User: The target is a HicA family toxin of a type II toxin-antitoxin system from Phreatobacter sp.: MGRAAKLMAAARSGSSLSFRDFEALLAACGFRLRATSGSHRLWKHEGSGVKLSVQSDGKDAKRYQIRQFLAIVDTHDLTLDER

The starting design is a 94-residue minibinder: SLRDILRQLDFYLDPDSLKNPRIRRGLLRMKRRAERLHERLRRSGREGQDSPEMKRLKNRYQDAMQQYVQAGPEDRERFEREMTRLMDQIEANV

Modelled complex:
């Protein structure tokens, strides 16, 4: 199982992710960082055009942002970029 | 300043990503309000200085915006009200 797949599994299990790991997971799903806005980092999924704004909570990703990401993955049928 | 909020609003208002006209209209209303407050701050010379409370309010507003744009019909109005409430608090603290 690759690193991105392990991060996805951790996100789905409700485990905490570091913010760095969460952003790595976004990138692995085809999101690209497009801008920063204060403490928020603005990501866009190039294939679908879907946008997500994320902000750390200390070193950790915010749980609700992980849940928003998972909902986007499920709604848009996104896949990990590890072909 | 309100530059971060306005940048995030413009990020979502980019035409290639905003398919729901109700959300687009809501974001445009919110942008007009934020622009008016930003101009008031610019004229008063207070742009760019934020108290810790103001920073917290702006951060919460940006979080609520993310939730609003992704909300289904059952939650959309709730997050719109939350953004309005937070902007009320931001205005009260300028």
């Amino acid at each position: 199982m690759g690193r991105a797949a392990k991060l996805m599994a951790a996100a789905r299990s409700g485990s905490s992710l570091s913010f760095r790991d969460f952003e790595a997971l976004l990138a692995a799903c085809g999101f690209r960082l497009r801008a920063t806005s204060g403490s928020h980092r603005l990501w866009k999924h190039e294939g679908s055009g879907v946008k997500l704004s994320v902000q750390s909570d200390g070193k950790d990703a915010k749980r609700y942002q992980i849940r928003q990401f998972l909902a986007i993955v499920d709604t848009h049928d996104l896949t990990l970029d590890e072909r | 300043s309100l530059r971060d909020i306005l940048r995030q609003l413009d990020f979502y208002l980019d035409p290639d990503s905003l398919k729901n006209p109700r959300i687009r209209r809501g974001l445009l209303r919110m942008k007009r309000r934020a622009e008016r407050l930003h101009e008031r701050l610019r004229r008063s010379g207070r742009e760019g200085q934020d108290s810790p409370e103001m920073k917290r309010l702006k951060n919460r507003y940006q979080d609520a915006m993310q939730q609003y744009v992704q909300a289904g019909p059952e939650d959309r109005e709730r997050f719109e009200r939350e953004m309005t409430r937070l902007m009320d608090q931001i205005e009260a603290n300028v």

Where do they meet?

Model: The binder's first helix and following loop lie along the target's strands, around Ser37, Leu42, Lys44 and Lys51. Its third helix reaches the target's His40, Ser53, Lys62, Tyr64 and Gln68. All structures and binding effects here are model predictions, so experiments might show something different.

User: In the binder, what happens with Asp16 to Lys and Asn59 to His?

Model: The pair is predicted to bind worse, so the start remains the best design so far. Loop residue Asp16 has a salt bridge to the target's Lys44, and Asn59 in the third helix hydrogen-bonds to its Ser39 and Gln55. The variant has no reliable placement. Lysine facing lysine may repel, but either change could be responsible.

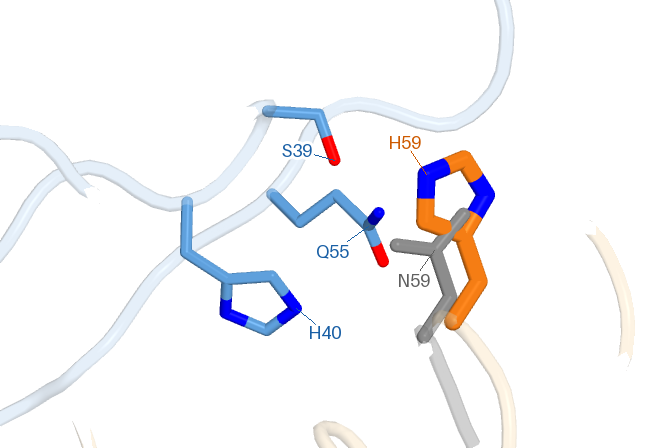
Asn59 to His near the target's Ser39, His40 and Gln55, with the old side chain gray, the new one orange and target residues blue. Throughout, dashed lines are the polar contacts of just the one model drawn; the discussion ignores those that don't recur across predictions.

User: What about Asp14 to Met with Gln62 to Leu?

Model: This step underperforms in silico and is dropped. It removes the Asp14 salt bridge to the target's Lys51 and the Gln62 hydrogen bonds to its Ser37. The new arrangement is too uncertain to show which loss matters.

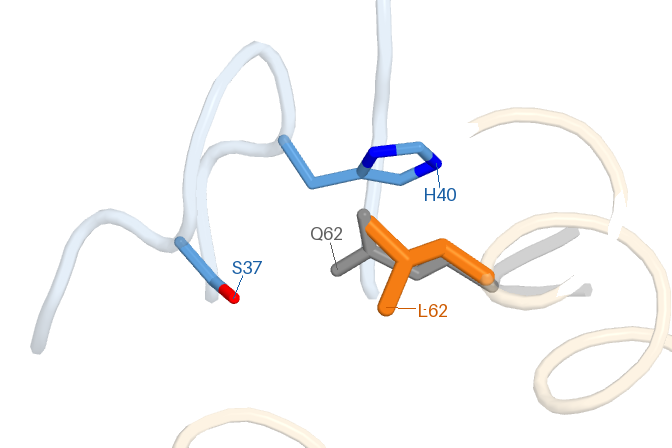
Gln62 to Leu beside the target's Ser37 and His40.

User: And Asp63 to Ala, in the third helix?

Model: Predicted binding is about the same, and Asp63 stays. Alanine gives up a salt bridge to the target's Lys62 and a hydrogen bond to its Tyr64, only grazing His40 and Tyr64. Those bonds seem dispensable, though a new one from binder Gln70 to the target's Gln68 backbone may compensate.

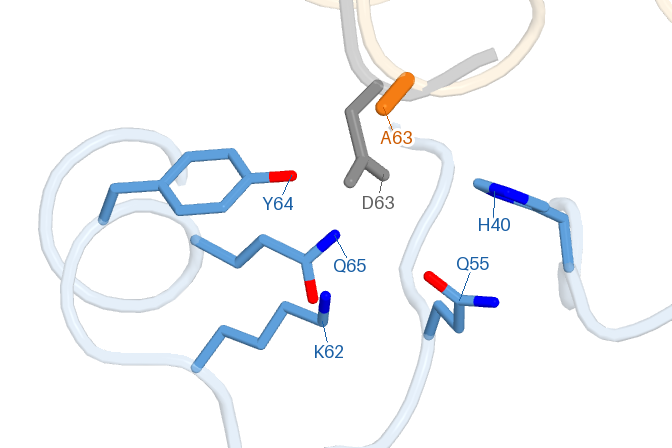
Asp63 to Ala near the target's His40, Lys62 and Tyr64.

User: How does Lys19 to Tyr fare, in the loop?

Model: It is predicted to bind better and joins the best design so far. The contacts don't explain why: lysine has no steady partner, tyrosine merely brushes the target's Lys51, and some contacts disappear, including the salt bridge from binder Asp14.

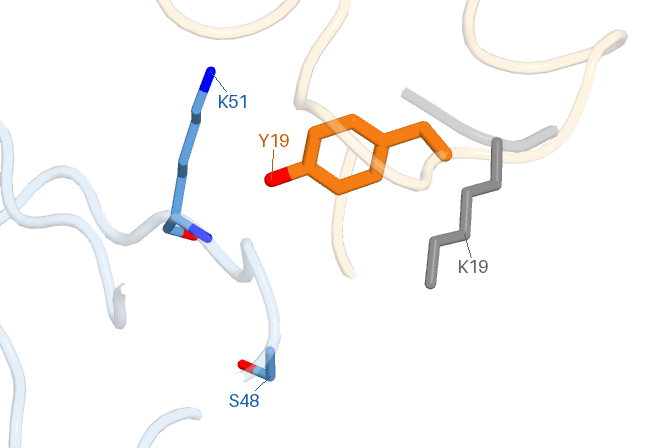
Lys19 to Tyr near the target's Ser48 and Lys51.

User: What does Phe11 to Leu do?

Model: It underperforms by a large margin in silico, so Phe11 stays. From the first helix, the ring rests against the target's Arg34, Leu42, Trp43 and Lys51, while its backbone hydrogen-bonds to Lys51. With leucine, no dependable bound arrangement emerges, suggesting that this patch needs the broad ring.

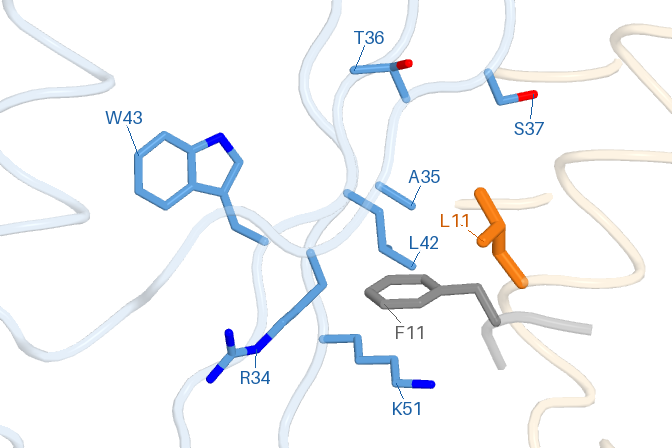
Phe11 to Leu among the target's Arg34, Leu42, Trp43 and Lys51.

User: Suppose the third helix takes Gln62 to Met and Gln66 to Gly?

Model: Together they outperform the best design so far in silico, and both are kept. Methionine replaces hydrogen bonding to the target's Ser37 with nonpolar contact along Ser37 and His40. Glycine gives up contacts with the target's Leu52 and Ser53, but bonds to Gln68 through its backbone.

Binder Gln8 now reaches the target's Leu42, and binder Tyr12 bonds to its Ser53 backbone. Removing bulk may let the helices settle closer, though neither change can be credited alone.

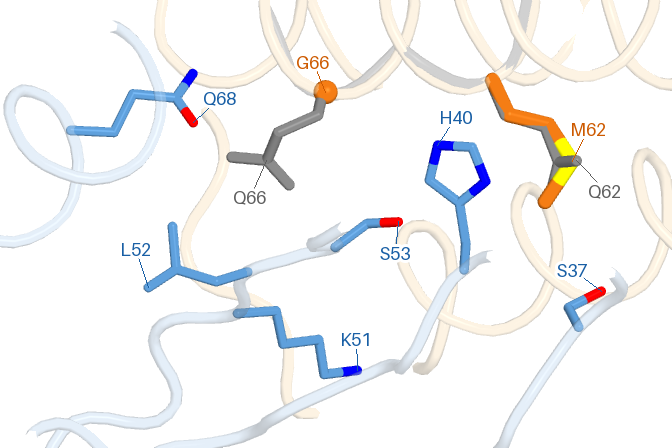
Gln62 to Met and Gln66 to Gly near the target's Ser37, His40, Ser53 and Gln68.

User: What comes of Leu18 to Met with Asn59 to Tyr?

Model: Binding is predicted to be worse, and neither is kept. Methionine in the loop touches the target's Gly49 more fully than leucine does. Tyrosine leans against its Gly38 and Ser39 but loses asparagine's hydrogen bond to Ser39. That loss may matter, though the two effects cannot be separated.

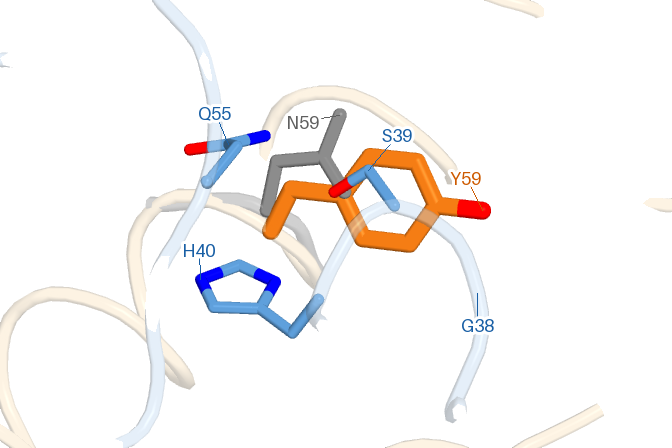
Asn59 to Tyr beside the target's Gly38 and Ser39.

User: And Phe11 to Val?

Model: Valine is predicted to bind far worse and is set aside. The model cannot place this binder with confidence. Such a short side chain probably cannot span the target's Leu42, Trp43 and Lys51 as the ring does.

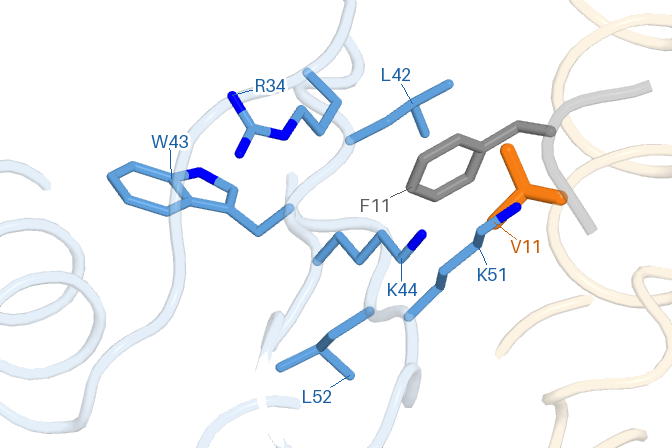
Phe11 to Val near the target's Leu42, Trp43 and Lys51.

User: How about Arg7 to Tyr, in the first helix?

Model: In silico it underperforms, so Arg7 remains. Arginine lies against the target's Ser37 and hydrogen-bonds to it. Tyrosine touches Ala35, Ser37 and Leu42 but lacks that bond. Despite its wider contact, the rigid ring may fit poorly here.

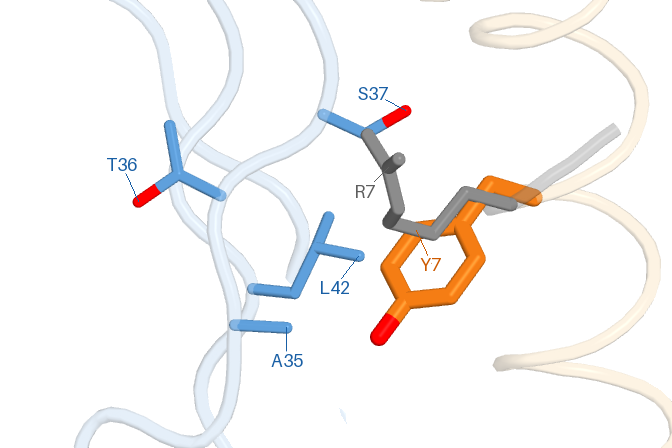
Arg7 to Tyr beside the target's Ala35, Ser37 and Leu42.

User: What follows from Ser17 to Asp, in the loop?

Model: The prediction is essentially level, and Ser17 is retained. Serine's hydrogen bond to the target's Lys51 gives way to salt bridges with Lys44 and Lys51. However, binder Asp16 loses its own bridge to Lys44, so the neighboring acids may simply trade partners.

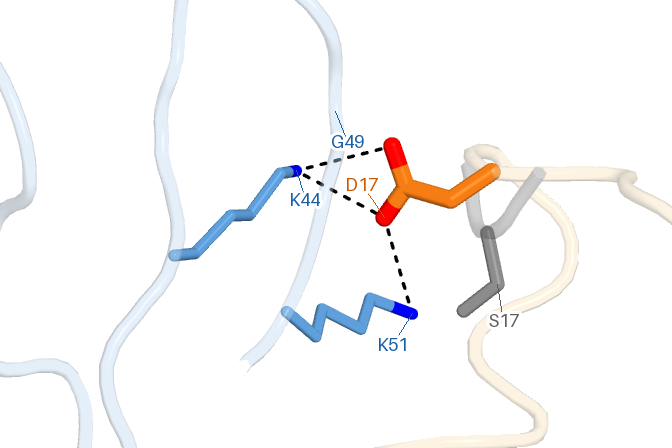
Ser17 to Asp near the target's Lys44 and Lys51.

User: And Asp63 to Arg?

Model: Predicted binding is much worse, so Asp63 stays. Aspartate bonds to the target's His40, Tyr64 and Lys62, whereas arginine only rests against Tyr64, and several contacts elsewhere vanish. Since alanine is tolerated, the likely trouble is added bulk or positive charge near the target's Lys62, more than the missing bonds.

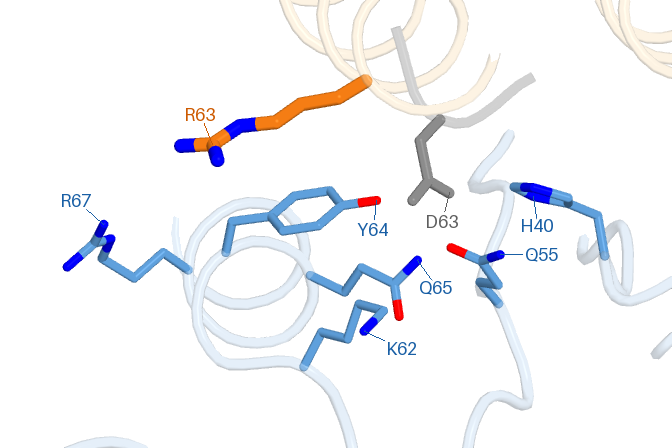
Asp63 to Arg near the target's His40, Lys62, Tyr64 and Arg67.

User: What is the effect of Tyr12 to Phe, in the first helix?

Model: It outperforms in silico and is carried forward. Both rings lie against the target's Lys51 and Ser53, but phenylalanine lacks the hydrogen bond to the Ser53 backbone. Binder Asn59 also gains contact with the target's His40. Perhaps the hydroxyl costs more to strip of water than its bond repays.

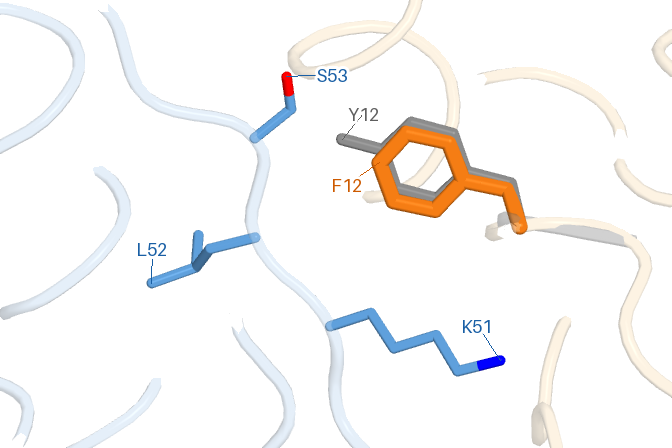
Tyr12 to Phe beside the target's Lys51 and Ser53.

User: And Gln70 to His, in the third helix?

Model: Histidine is predicted to bind better and enters the best design so far. It preserves glutamine's contacts with the target's Gln68 and Ile72 while adding a hydrogen bond to the Lys51 backbone. That bond plausibly helps fasten this helix to the target's strand.

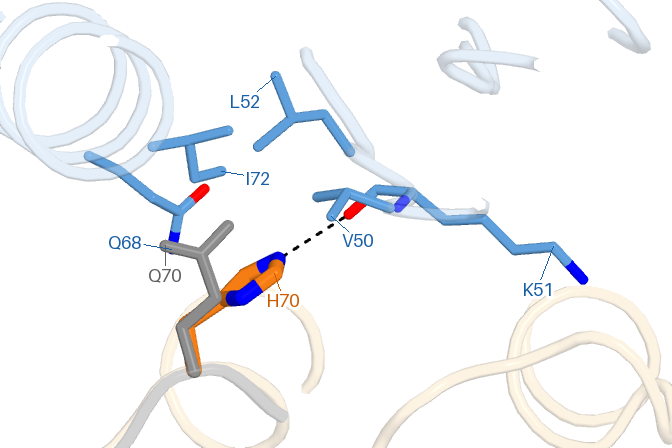
Gln70 to His among the target's Lys51, Gln68 and Ile72.

User: Where does Asn59 to Asp lead?

Model: It performs about equally in silico, so Asn59 stays. Aspartate keeps the hydrogen bond to the target's Ser39 and turns a contact with its Gln55 into another. Either small polar side chain seems to serve.

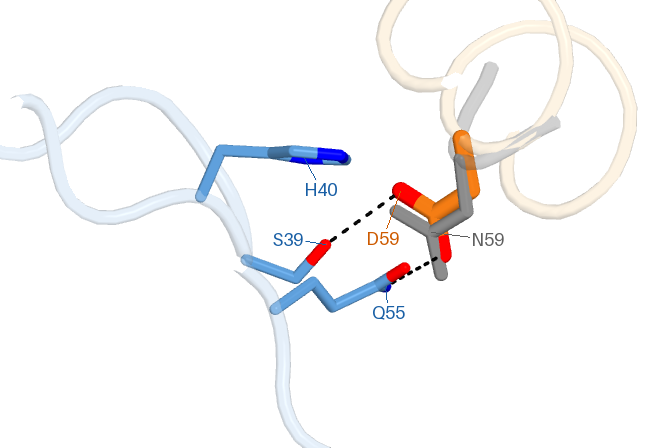
Asn59 to Asp near the target's Ser39 and Gln55.

User: What about Phe11 to Ile?

Model: Isoleucine underperforms heavily in silico and is discarded. It still touches the target's Leu42 and Lys51 and keeps the backbone hydrogen bond, but no longer reaches Trp43. Alongside leucine and valine, this suggests that hydrophobicity alone cannot replace the ring's size and flat shape.

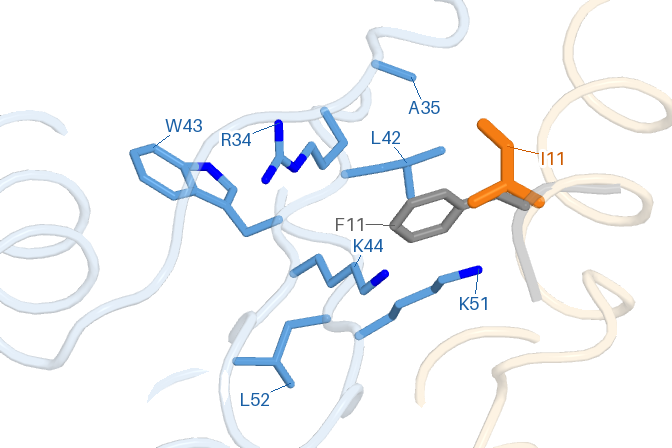
Phe11 to Ile near the target's Leu42, Trp43 and Lys51.

User: And Asp4 to Ser, early in the first helix?

Model: Predicted binding hardly moves, and Asp4 remains. Serine keeps the backbone hydrogen bond to the target's Ser37 but loses aspartate's contacts with Gly38. Binder Arg7 gains a bond to the target's Thr36 backbone, which may offset the loss.

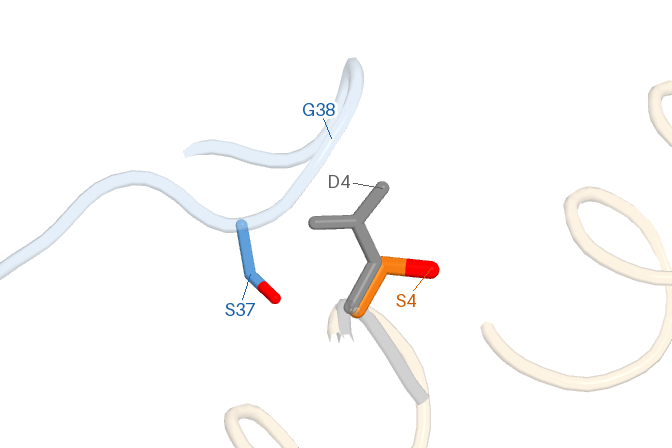
Asp4 to Ser beside the target's Ser37 and Gly38.

User: How do Arg7 to Ile and Gln8 to Met fare together?

Model: They make little difference in silico and are not adopted. Isoleucine touches the target's Ser37, as arginine does. Methionine keeps contact with its Leu42 and adds His40, but loses glutamine's hydrogen bond to Ser53. A few other contacts fade, so gains and losses may cancel.

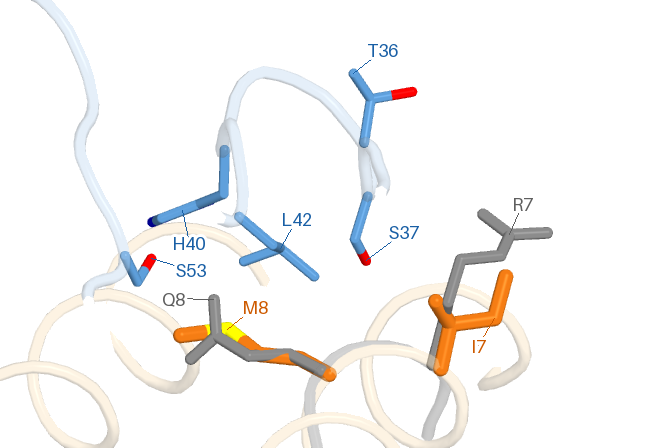
Arg7 to Ile and Gln8 to Met near the target's Ser37, His40, Leu42 and Ser53.

User: Which design is best overall?

Model: The one carrying Tyr12 to Phe, Lys19 to Tyr, Gln62 to Met, Gln66 to Gly and Gln70 to His. It is predicted to bind far better than the start, with a confidently modelled interface.

Its sequence is: SLRDILRQLDFFLDPDSLYNPRIRRGLLRMKRRAERLHERLRRSGREGQDSPEMKRLKNRYMDAMGQYVHAGPEDRERFEREMTRLMDQIEANV

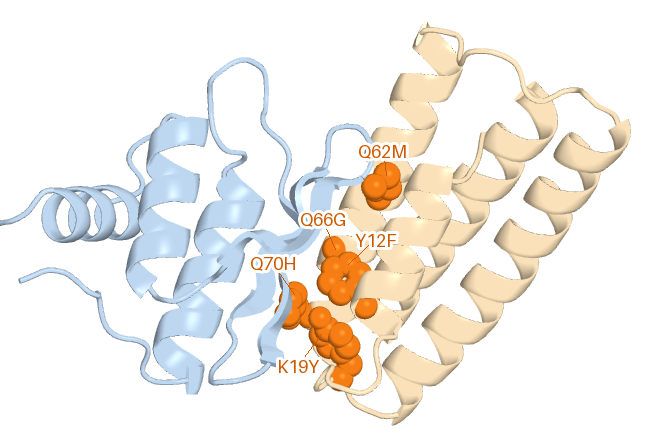
The whole final complex, with the target pale blue, the binder pale orange and side chains that differ from the start as orange spheres.

User: What does this target want from a binder?

Model: The predictions favor an aromatic core: binder Phe11 against the target's Leu42, Trp43 and Lys51, with Phe12 alongside on Lys51 and Ser53. In the third helix, they favor Met62 and Gly66 as a pair, and His70 bonding to the target's Lys51 backbone. Tyr19 is also favored, for unclear reasons.

Around that core, small polar residues suit binder position 59, and an acid in the loop complements the target's Lys44 and Lys51, though a second at position 17 brings no predicted gain. The predictions argue against tyrosine at binder position 7 and, much more strongly, against arginine at 63 or a smaller aliphatic side chain at 11.